# Tuning a minibinder against a Dyadobacter sorting-domain protein

The starting design is a helical minibinder of 67 residues. It lays its third and fourth helices across the strands and adjoining loops of its target, a secretion system C-terminal sorting domain-containing protein from Dyadobacter. All structures and binding effects here are computed rather than measured, so they may be mistaken.

Target sequence: MAAIWNLDKKKTVESKRDVTISPNPARDEVQLCGMARMEVATIAVWTRAGQAISLKEKRNGTIDVSHLRPGLYSLVITCWDGSMISKRISIRR

Starting binder sequence: MPEQLEQLEQAENLTDAEIEELIRRMARVAPGAAKIAVEIVKKLRKMGKKSKIKKFLKNFFKNIKNL

Here is the predicted structure of the unmutated complex.
């Protein structure tokens, strides 16, 4: 399991900062760490034009981004309670 | 809008179509949001967690403003 933290560790905003996405820039895959997978409802990227593209998890926090054109996106993790974690991600090939 | 927030109080009693329409109205300020919200609400219904839809939508649209 890549994710070892629970969102209820958030005594400050620090617990949301423990979530990491690597590599950045990314090519075909990114690794999500620092979140309990069961809390995640969906993972998506949002373009600057406001479109959302849902991403598929391949395995244990490995997220497929191979279909994204190069560019800047916001990777947004949405949880079952409606909370969100947003990370900027660059796709370069 | 206050009307949309009041409809949200009834979210667990709404049909899928009514929730989708409510989400569409609420998402006008964030064009990509409706697709994501509908996807998650459908998953919550499939999991038998209809009682969680109201909280999800309130938080979702509150948080979308911070993107």
């Amino acid at each position: 399991m890549a994710a070892i933290w629970n969102l209820d560790k958030k005594k400050t905003v620090e617990s949301k900062r423990d979530v990491t996405i690597s590599p950045n820039p990314a090519r075909d895959e990114v690794q999500l760490c620092g979140m309990a997978r069961m809390e995640v409802a969906t993972i998506a990227v949002w373009t600057r034009a406001g479109q959302a593209i849902s991403l598929k998890e391949k395995r244990n926090g490995t997220i497929d981004v191979s279909h994204l054109r190069p560019g800047l996106y916001s990777l947004v993790i949405t949880c079952w309670d409606g909370s969100m974690i947003s990370k900027r991600i660059s796709i370069r090939r | 809008m206050p009307e949309q927030l009041e409809q949200l109080e009834q979210a667990e009693n709404l049909t899928d179509a009514e929730i989708e329409e409510l989400i569409r109205r609420m998402a006008r300020v964030a064009p990509g949001a409706a697709k994501i919200a509908v996807e998650i609400v459908k998953k919550l219904r499939k999991m038998g967690k209809k009682s969680k839809i109201k909280k999800f939508l309130k938080n979702f649209f509150k948080n979308i403003k911070n993107l």

On binder helix 3, Ile40, Lys43, Leu44 and Met47 gather around target Trp80, while Ala33 and Ile36 meet target Trp46 and Ala52, respectively. On helix 4, Phe56, Phe60 and Ile64 cover a surface running from target Gly82 past Thr78 and Met84 to Trp46. Each step changes the parent, meaning the best design so far.

## Step 1: Leu44→Met

What happens when binder helix 3 takes the change Leu44→Met?

Result: The prediction is essentially unchanged, and the parent stays. Flexible methionine rests against target Trp80 just as branched leucine does, so either hydrophobic shape seems to serve. Binder Leu67 loses touch with target Val76 at no evident cost.

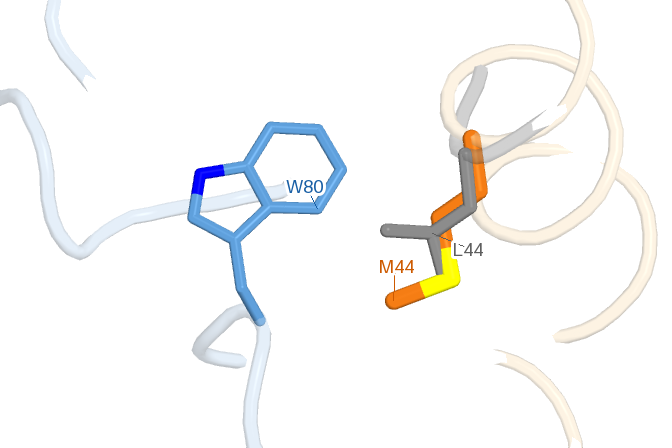
Leu44→Met beside target Trp80, with the old side chain in gray, the new one in orange and the target in blue. Each close-up shows one of several predicted models, with close polar atoms joined by dashes; the text counts only contacts that most of the models share.

## Step 2: Glu39→Trp, Lys43→Met, Leu67→Asp

How does the binder fare with Glu39→Trp and Lys43→Met in helix 3, plus Leu67→Asp at its tail?

Result: It underperforms badly in silico and is dropped, with no reliable placement on the target. In the parent, Glu39 hydrogen-bonds to target Ser54, Lys43 bonds to the backbone of target Ala41, and Leu67 lies against target Trp46 and Val76. Disrupting those bonds or putting a charge on a nonpolar patch could each contribute.

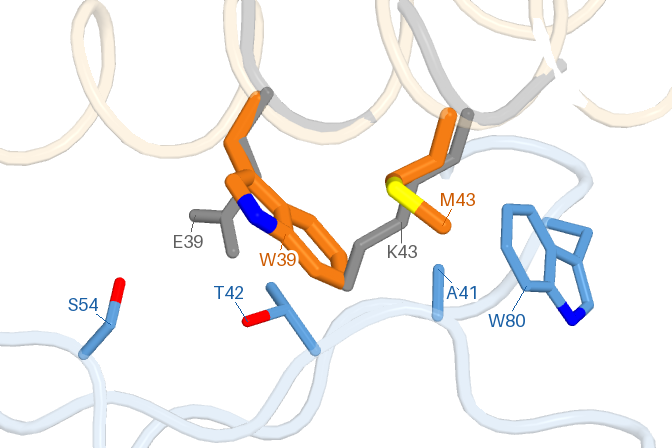
Glu39→Trp and Lys43→Met overlaid on the parent's pose, with target Ala41, Thr42, Ser54 and Trp80.

## Step 3: Lys35→Arg, Leu44→Lys, Asn63→Asp

What follows from Lys35→Arg and Leu44→Lys in helix 3, together with Asn63→Asp in helix 4?

Result: The calculation strongly disfavors the set, which has no dependable pose and is discarded. The parent's Lys35 only grazes target Ala52, but Leu44 meets target Trp80, and Asn63 hydrogen-bonds to the backbone of target Gly82. Lysine brings charge to a hydrophobic contact, and aspartate cannot donate a hydrogen bond as asparagine can. Either may matter.

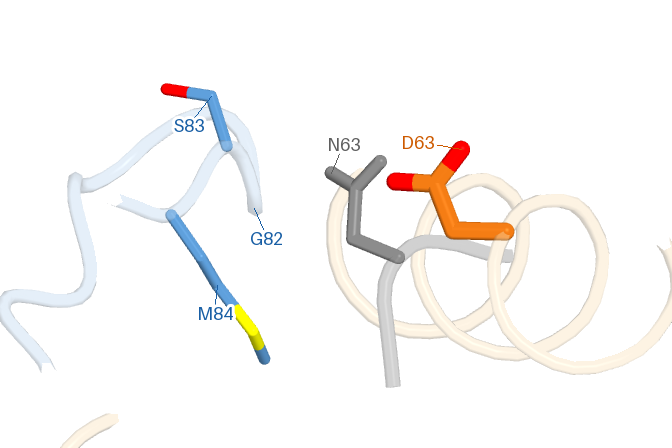
Asn63→Asp overlaid on the parent's pose, with target Gly82, Ser83 and Met84.

## Step 4: Phe60→Arg

What does Phe60→Arg, in the middle of helix 4, do alone?

Result: It is predicted to weaken binding greatly, so phenylalanine stays. The parent's ring lies over target Thr78 and Met84, whereas the variant cannot be placed with confidence. Arginine's charged tip is costly to remove from water, and this largely nonpolar patch probably offers little in return.

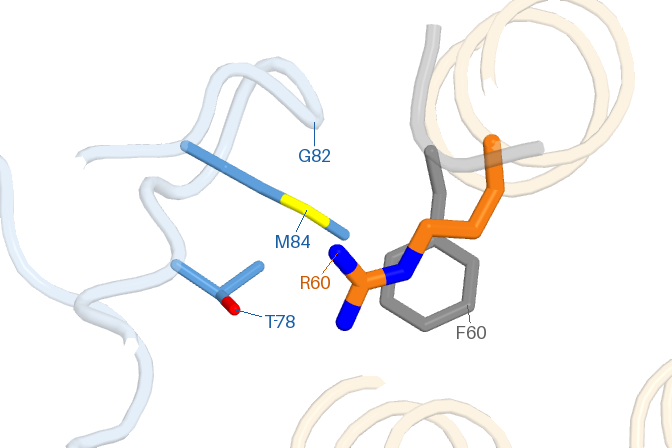
Phe60→Arg overlaid on the parent's pose, with target Thr78, Gly82 and Met84.

## Step 5: Pro31→Lys, Ile40→Val, Lys55→Arg

Where does a variant stand with Pro31→Lys in a loop, Ile40→Val in helix 3 and Lys55→Arg in helix 4?

Result: It comes out about level in the prediction and is not adopted. Valine, a carbon shorter, retains target Ala41, Thr42 and Trp80 but gives up Thr78. Binder Ile36 now reaches target Thr78 and Trp46, perhaps compensating. Binder positions 31 and 55 merely brush the target, before and after.

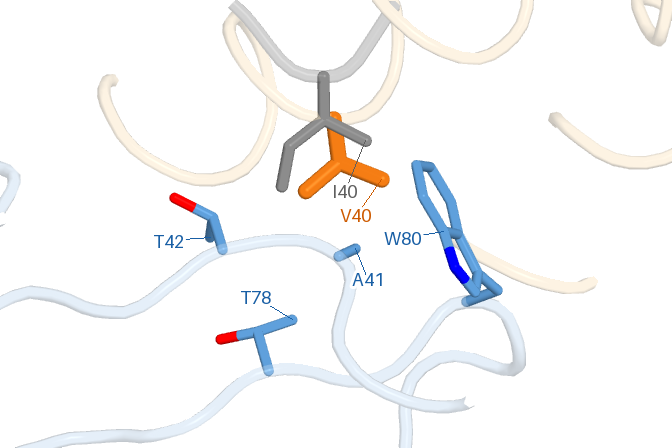
Ile40→Val with target Ala41, Thr42, Thr78 and Trp80.

## Step 6: Gly32→Arg

What is the effect of Gly32→Arg at the start of helix 3?

Result: The modelled interface holds roughly steady, and the parent remains. Glycine's backbone hydrogen bond to target Gly50 disappears. Arginine instead bonds to the backbone of target Thr47 and lies along Trp46, Gly50, Gln51 and Ala52. Meanwhile, binder Ile64 and Leu67 let go of target Met84 and Val76, respectively, so gains and losses may cancel.

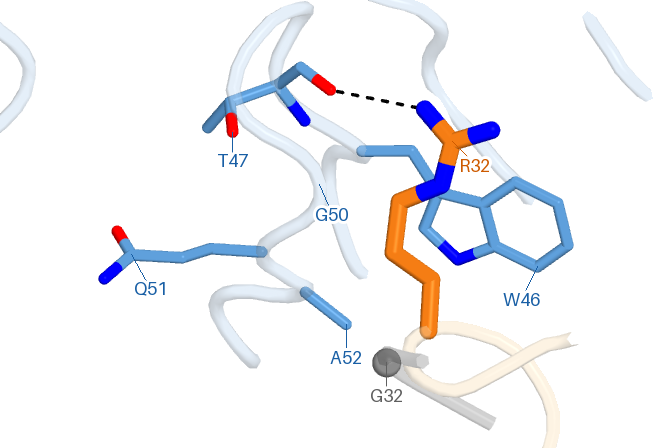
Gly32→Arg with target Trp46, Thr47, Gly50, Gln51 and Ala52.

## Step 7: Phe56→Lys, Asn63→Lys, Leu67→Phe

How do Phe56→Lys and Asn63→Lys in helix 4 combine with Leu67→Phe at the tail?

Result: The variant falls far behind in the prediction and is set aside, its pose uncertain. The lysines replace a ring lying on target Gly82 and an amide bonded to that residue's backbone, plausibly loosening helix 4. Phenylalanine keeps the tail hydrophobic, but its fit beside target Trp46 and Val76 cannot be judged separately.

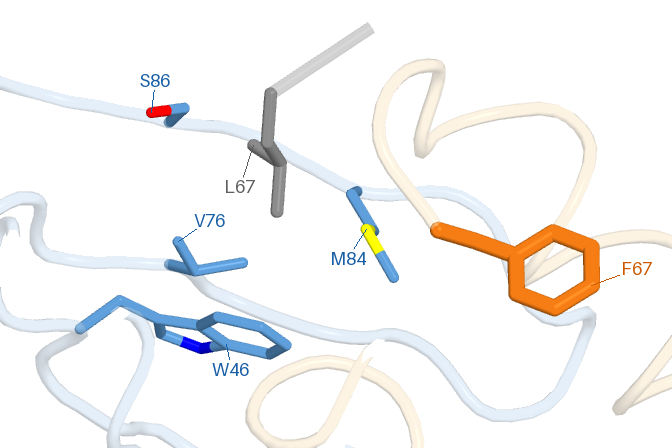
Leu67→Phe overlaid on the parent's pose, with target Trp46, Val76, Met84 and Ser86.

## Step 8: Lys43→Arg

How does Lys43→Arg in helix 3 compare with the parent?

Result: The two perform about equally in silico, and lysine is retained. Both side chains hydrogen-bond to the backbone of target Ala41 and lean on Trp80. A long stem ending in a hydrogen-bond donor appears to suit this spot.

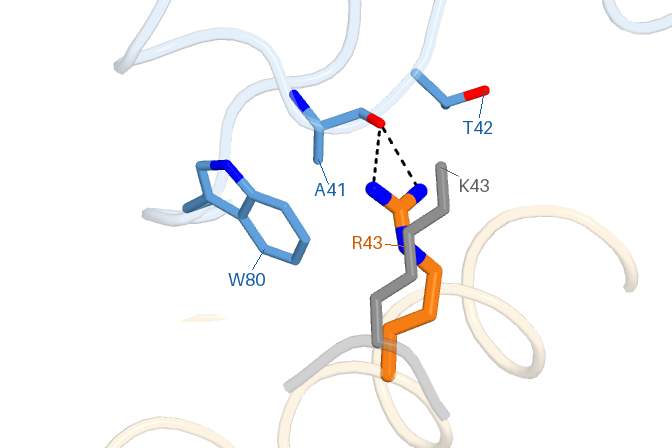
Lys43→Arg with target Ala41, Thr42 and Trp80.

## Step 9: Lys35→Thr, Lys43→Asn, Phe56→Gln

What comes of Lys35→Thr and Lys43→Asn in helix 3, with Phe56→Gln in helix 4?

Result: The modelled interface deteriorates sharply, leaving no trustworthy pose, and the parent stands. Asparagine may be too short to reach target Ala41 as Lys43 does, while glutamine lacks the broad face that Phe56 presents to target Gly82. This step cannot apportion the loss.

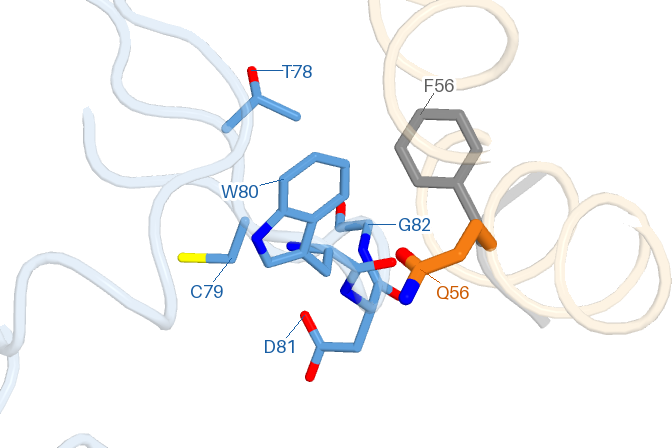
Phe56→Gln overlaid on the parent's pose, with target Thr78, Trp80, Asp81 and Gly82.

## Step 10: Phe56→Asn

What if the only change is Phe56→Asn in helix 4?

Result: It is heavily disfavored by the calculation and is not kept. No convincing bound arrangement emerges. Target Gly82 has no side chain, leaving backbone that a flat ring can cover and a small polar amide probably cannot. Losing this ring may also contribute to steps 7 and 9.

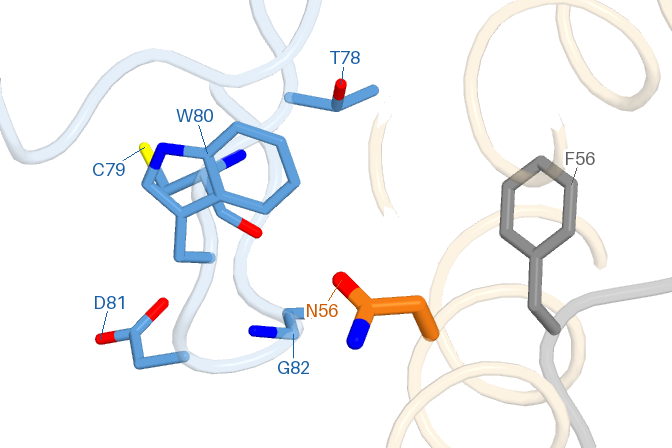
Phe56→Asn overlaid on the parent's pose, with target Thr78, Trp80, Asp81 and Gly82.

## Step 11: Pro31→Glu

How does the binder respond to Pro31→Glu, just before helix 3?

Result: It underperforms in silico, so proline stays. Proline skims target Gly50, whereas glutamate makes no lasting contact, and neighboring binder Gly32 loses its backbone hydrogen bond to Gly50. Since lysine is tolerated here amid the changes of step 5, the cause may be glutamate itself more than the loss of proline's rigidity.

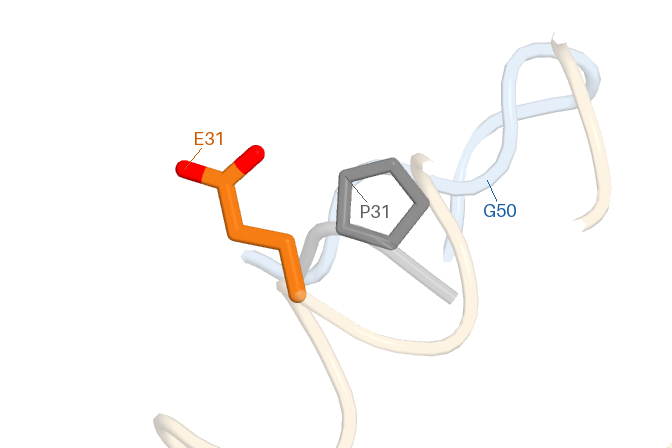
Pro31→Glu with target Gly50.

## Step 12: Ile36→Pro

What does Ile36→Pro do within helix 3?

Result: Binding is predicted to weaken severely, and the change is rejected. Position 36 trades target Ala52 for Thr42. Although binder Ala30 gains target Trp46, the hydrogen bonds to target Gly50 and Ala41 vanish, and binder Phe60 leaves target Thr78. Proline lacks the backbone NH that a helix needs, so distortion could explain such widespread losses.

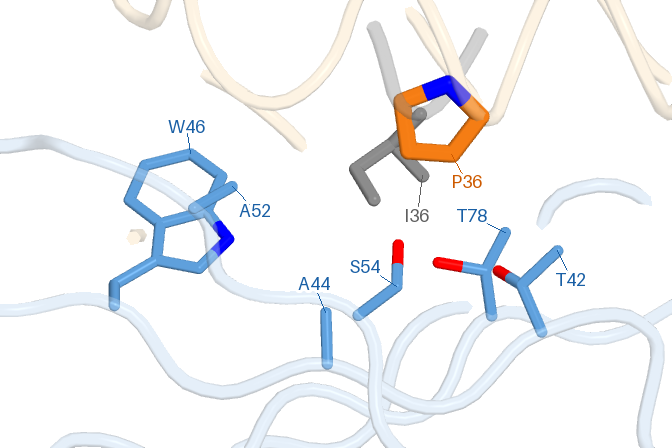
Ile36→Pro with target Thr42, Trp46, Ala52 and Thr78.

## Step 13: Ile36→Gly, Lys55→Arg, Asn59→Val

What happens when Ile36→Gly in helix 3 joins Lys55→Arg and Asn59→Val in helix 4?

Result: This variant comes out far behind in the prediction, lacks a credible pose and is dropped. Glycine removes the side chain covering target Ala52 and tends to destabilize helices. Valine cannot reproduce Asn59's side-chain hydrogen bonding, and the parent's link to the backbone of target Asp81 is probably lost. Both are likelier causes than Lys55→Arg, which is tolerated in step 5.

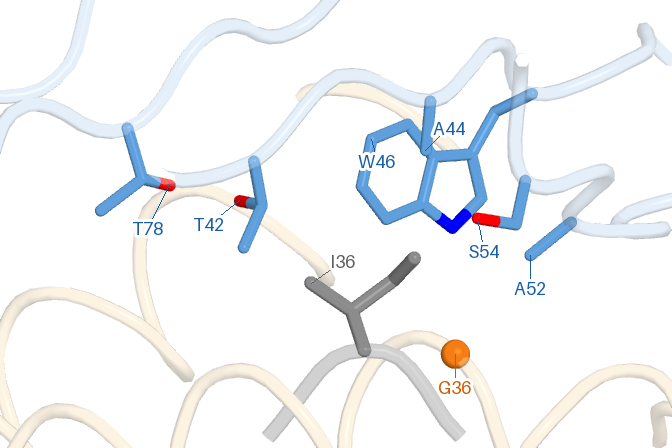
Ile36→Gly with target Thr42, Trp46, Ala52 and Thr78.

## Step 14: Gln7→Lys

What is the effect of Gln7→Lys in helix 1?

Result: The variant outperforms the parent in silico and takes its place. Neither glutamine nor the positively charged lysine touches the target consistently, so the contacts do not explain the gain.

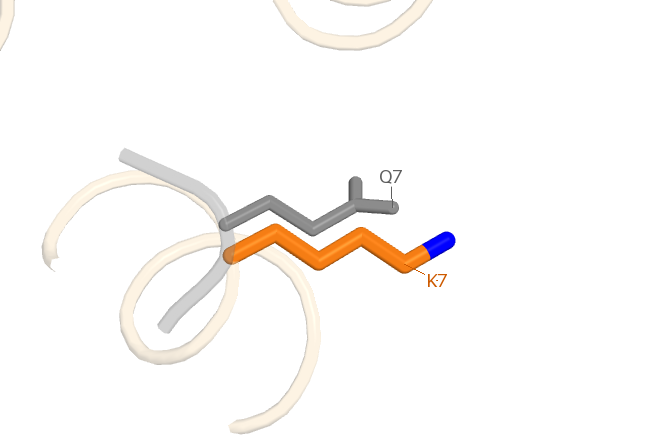
Gln7→Lys, with no target residue near enough to be drawn.

## Step 15: Lys43→Tyr, Phe60→Ser, Ile64→Phe

How does the new parent take Lys43→Tyr in helix 3, with Phe60→Ser and Ile64→Phe in helix 4?

Result: The modelled interface deteriorates greatly, and the changes are discarded. The binder's placement becomes unreliable. Serine is probably too small and polar to cover target Thr78 and Met84, in keeping with step 4. The new rings might also fit poorly where Lys43 meets target Ala41 and Trp80, or where Ile64 meets target Trp46 and Met84.

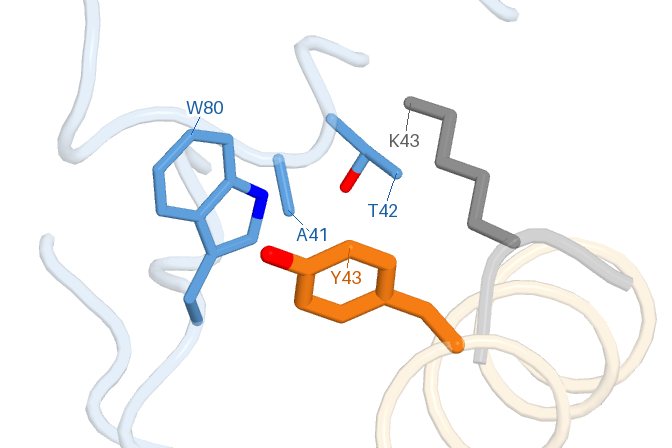
Lys43→Tyr with target Ala41, Thr42 and Trp80.

## Step 16: Met1→Ser, Gln4→Val, Ala27→Gly

What follows from Met1→Ser at the N-terminus, Gln4→Val in helix 1 and Ala27→Gly in the loop before helix 3?

Result: The calculation favors this variant, which becomes the parent. None of these positions holds a target contact before or after, but binder Ala30 now settles against target Trp46 and Gly50, and binder Pro31 closes onto Gly50. Glycine's flexibility may let the loop approach, though no change is tested alone.

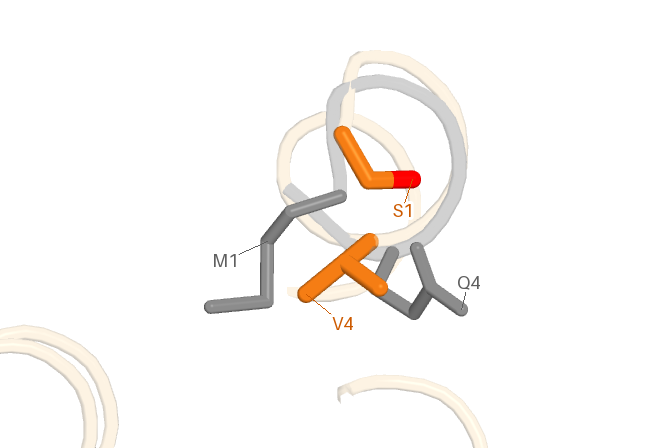
Met1→Ser and Gln4→Val, with no target residue near enough to be drawn.

## Step 17: Lys58→Arg, Ile64→Val, Lys65→Gln

Where do Lys58→Arg, Ile64→Val and Lys65→Gln, all in helix 4, leave the design?

Result: Predicted binding is about the same, and the parent is kept. The shorter valine still meets target Met84 but no longer reaches Trp46, suggesting that this contact is dispensable here. Binder positions 58 and 65 have no persistent target partner in either design.

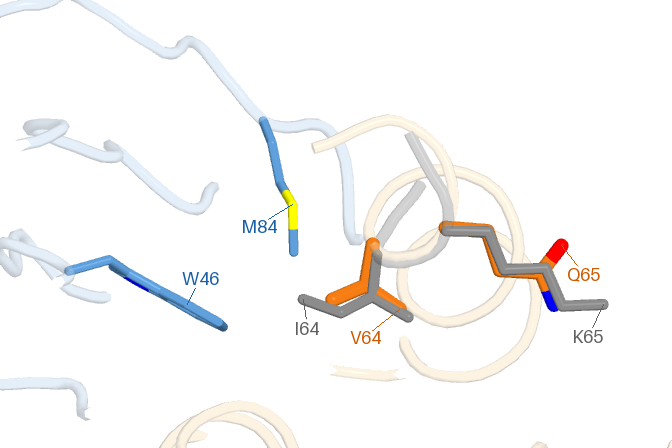
Ile64→Val and Lys65→Gln with target Trp46 and Met84.

## What this target wants from a binder

The best design overall is that of step 16, carrying Met1→Ser, Gln4→Val, Gln7→Lys and Ala27→Gly. It outperforms the start in silico, and its interface is modelled with confidence.

Final binder sequence: SPEVLEKLEQAENLTDAEIEELIRRMGRVAPGAAKIAVEIVKKLRKMGKKSKIKKFLKNFFKNIKNL

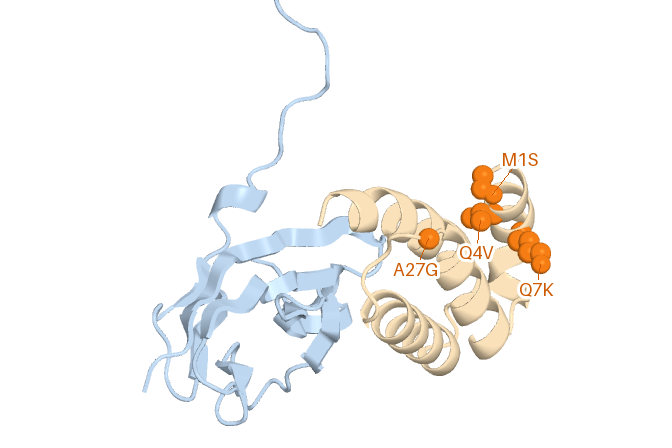
The final complex, with the target pale blue, the binder pale orange and side chains that differ from the start as orange spheres.

The predictions favor keeping large hydrophobic side chains at the center: binder Phe56 over target Gly82, and Phe60 over target Thr78 and Met84. They also favor a helix-compatible nonpolar residue such as Ile36 against target Ala52. Binder positions 40, 44 and 47 supply a hydrophobic surround for target Trp80, with valine tolerated at 40 and methionine at 44. Binder Ile64 and Leu67 cover target Trp46 and Met84, and valine also serves at 64.

Around this center, the predictions support a long donor, lysine or arginine, at binder position 43 for the backbone of target Ala41. The best model also keeps hydrogen bonds from binder Glu39, Asn59 and Asn63, though their individual worth is untested.

The calculation disfavors charged or polar replacements for the central phenylalanines, helix breakers at position 36 and glutamate at 31. Its gains come from changes outside the contact surface that leave the central side chains in place.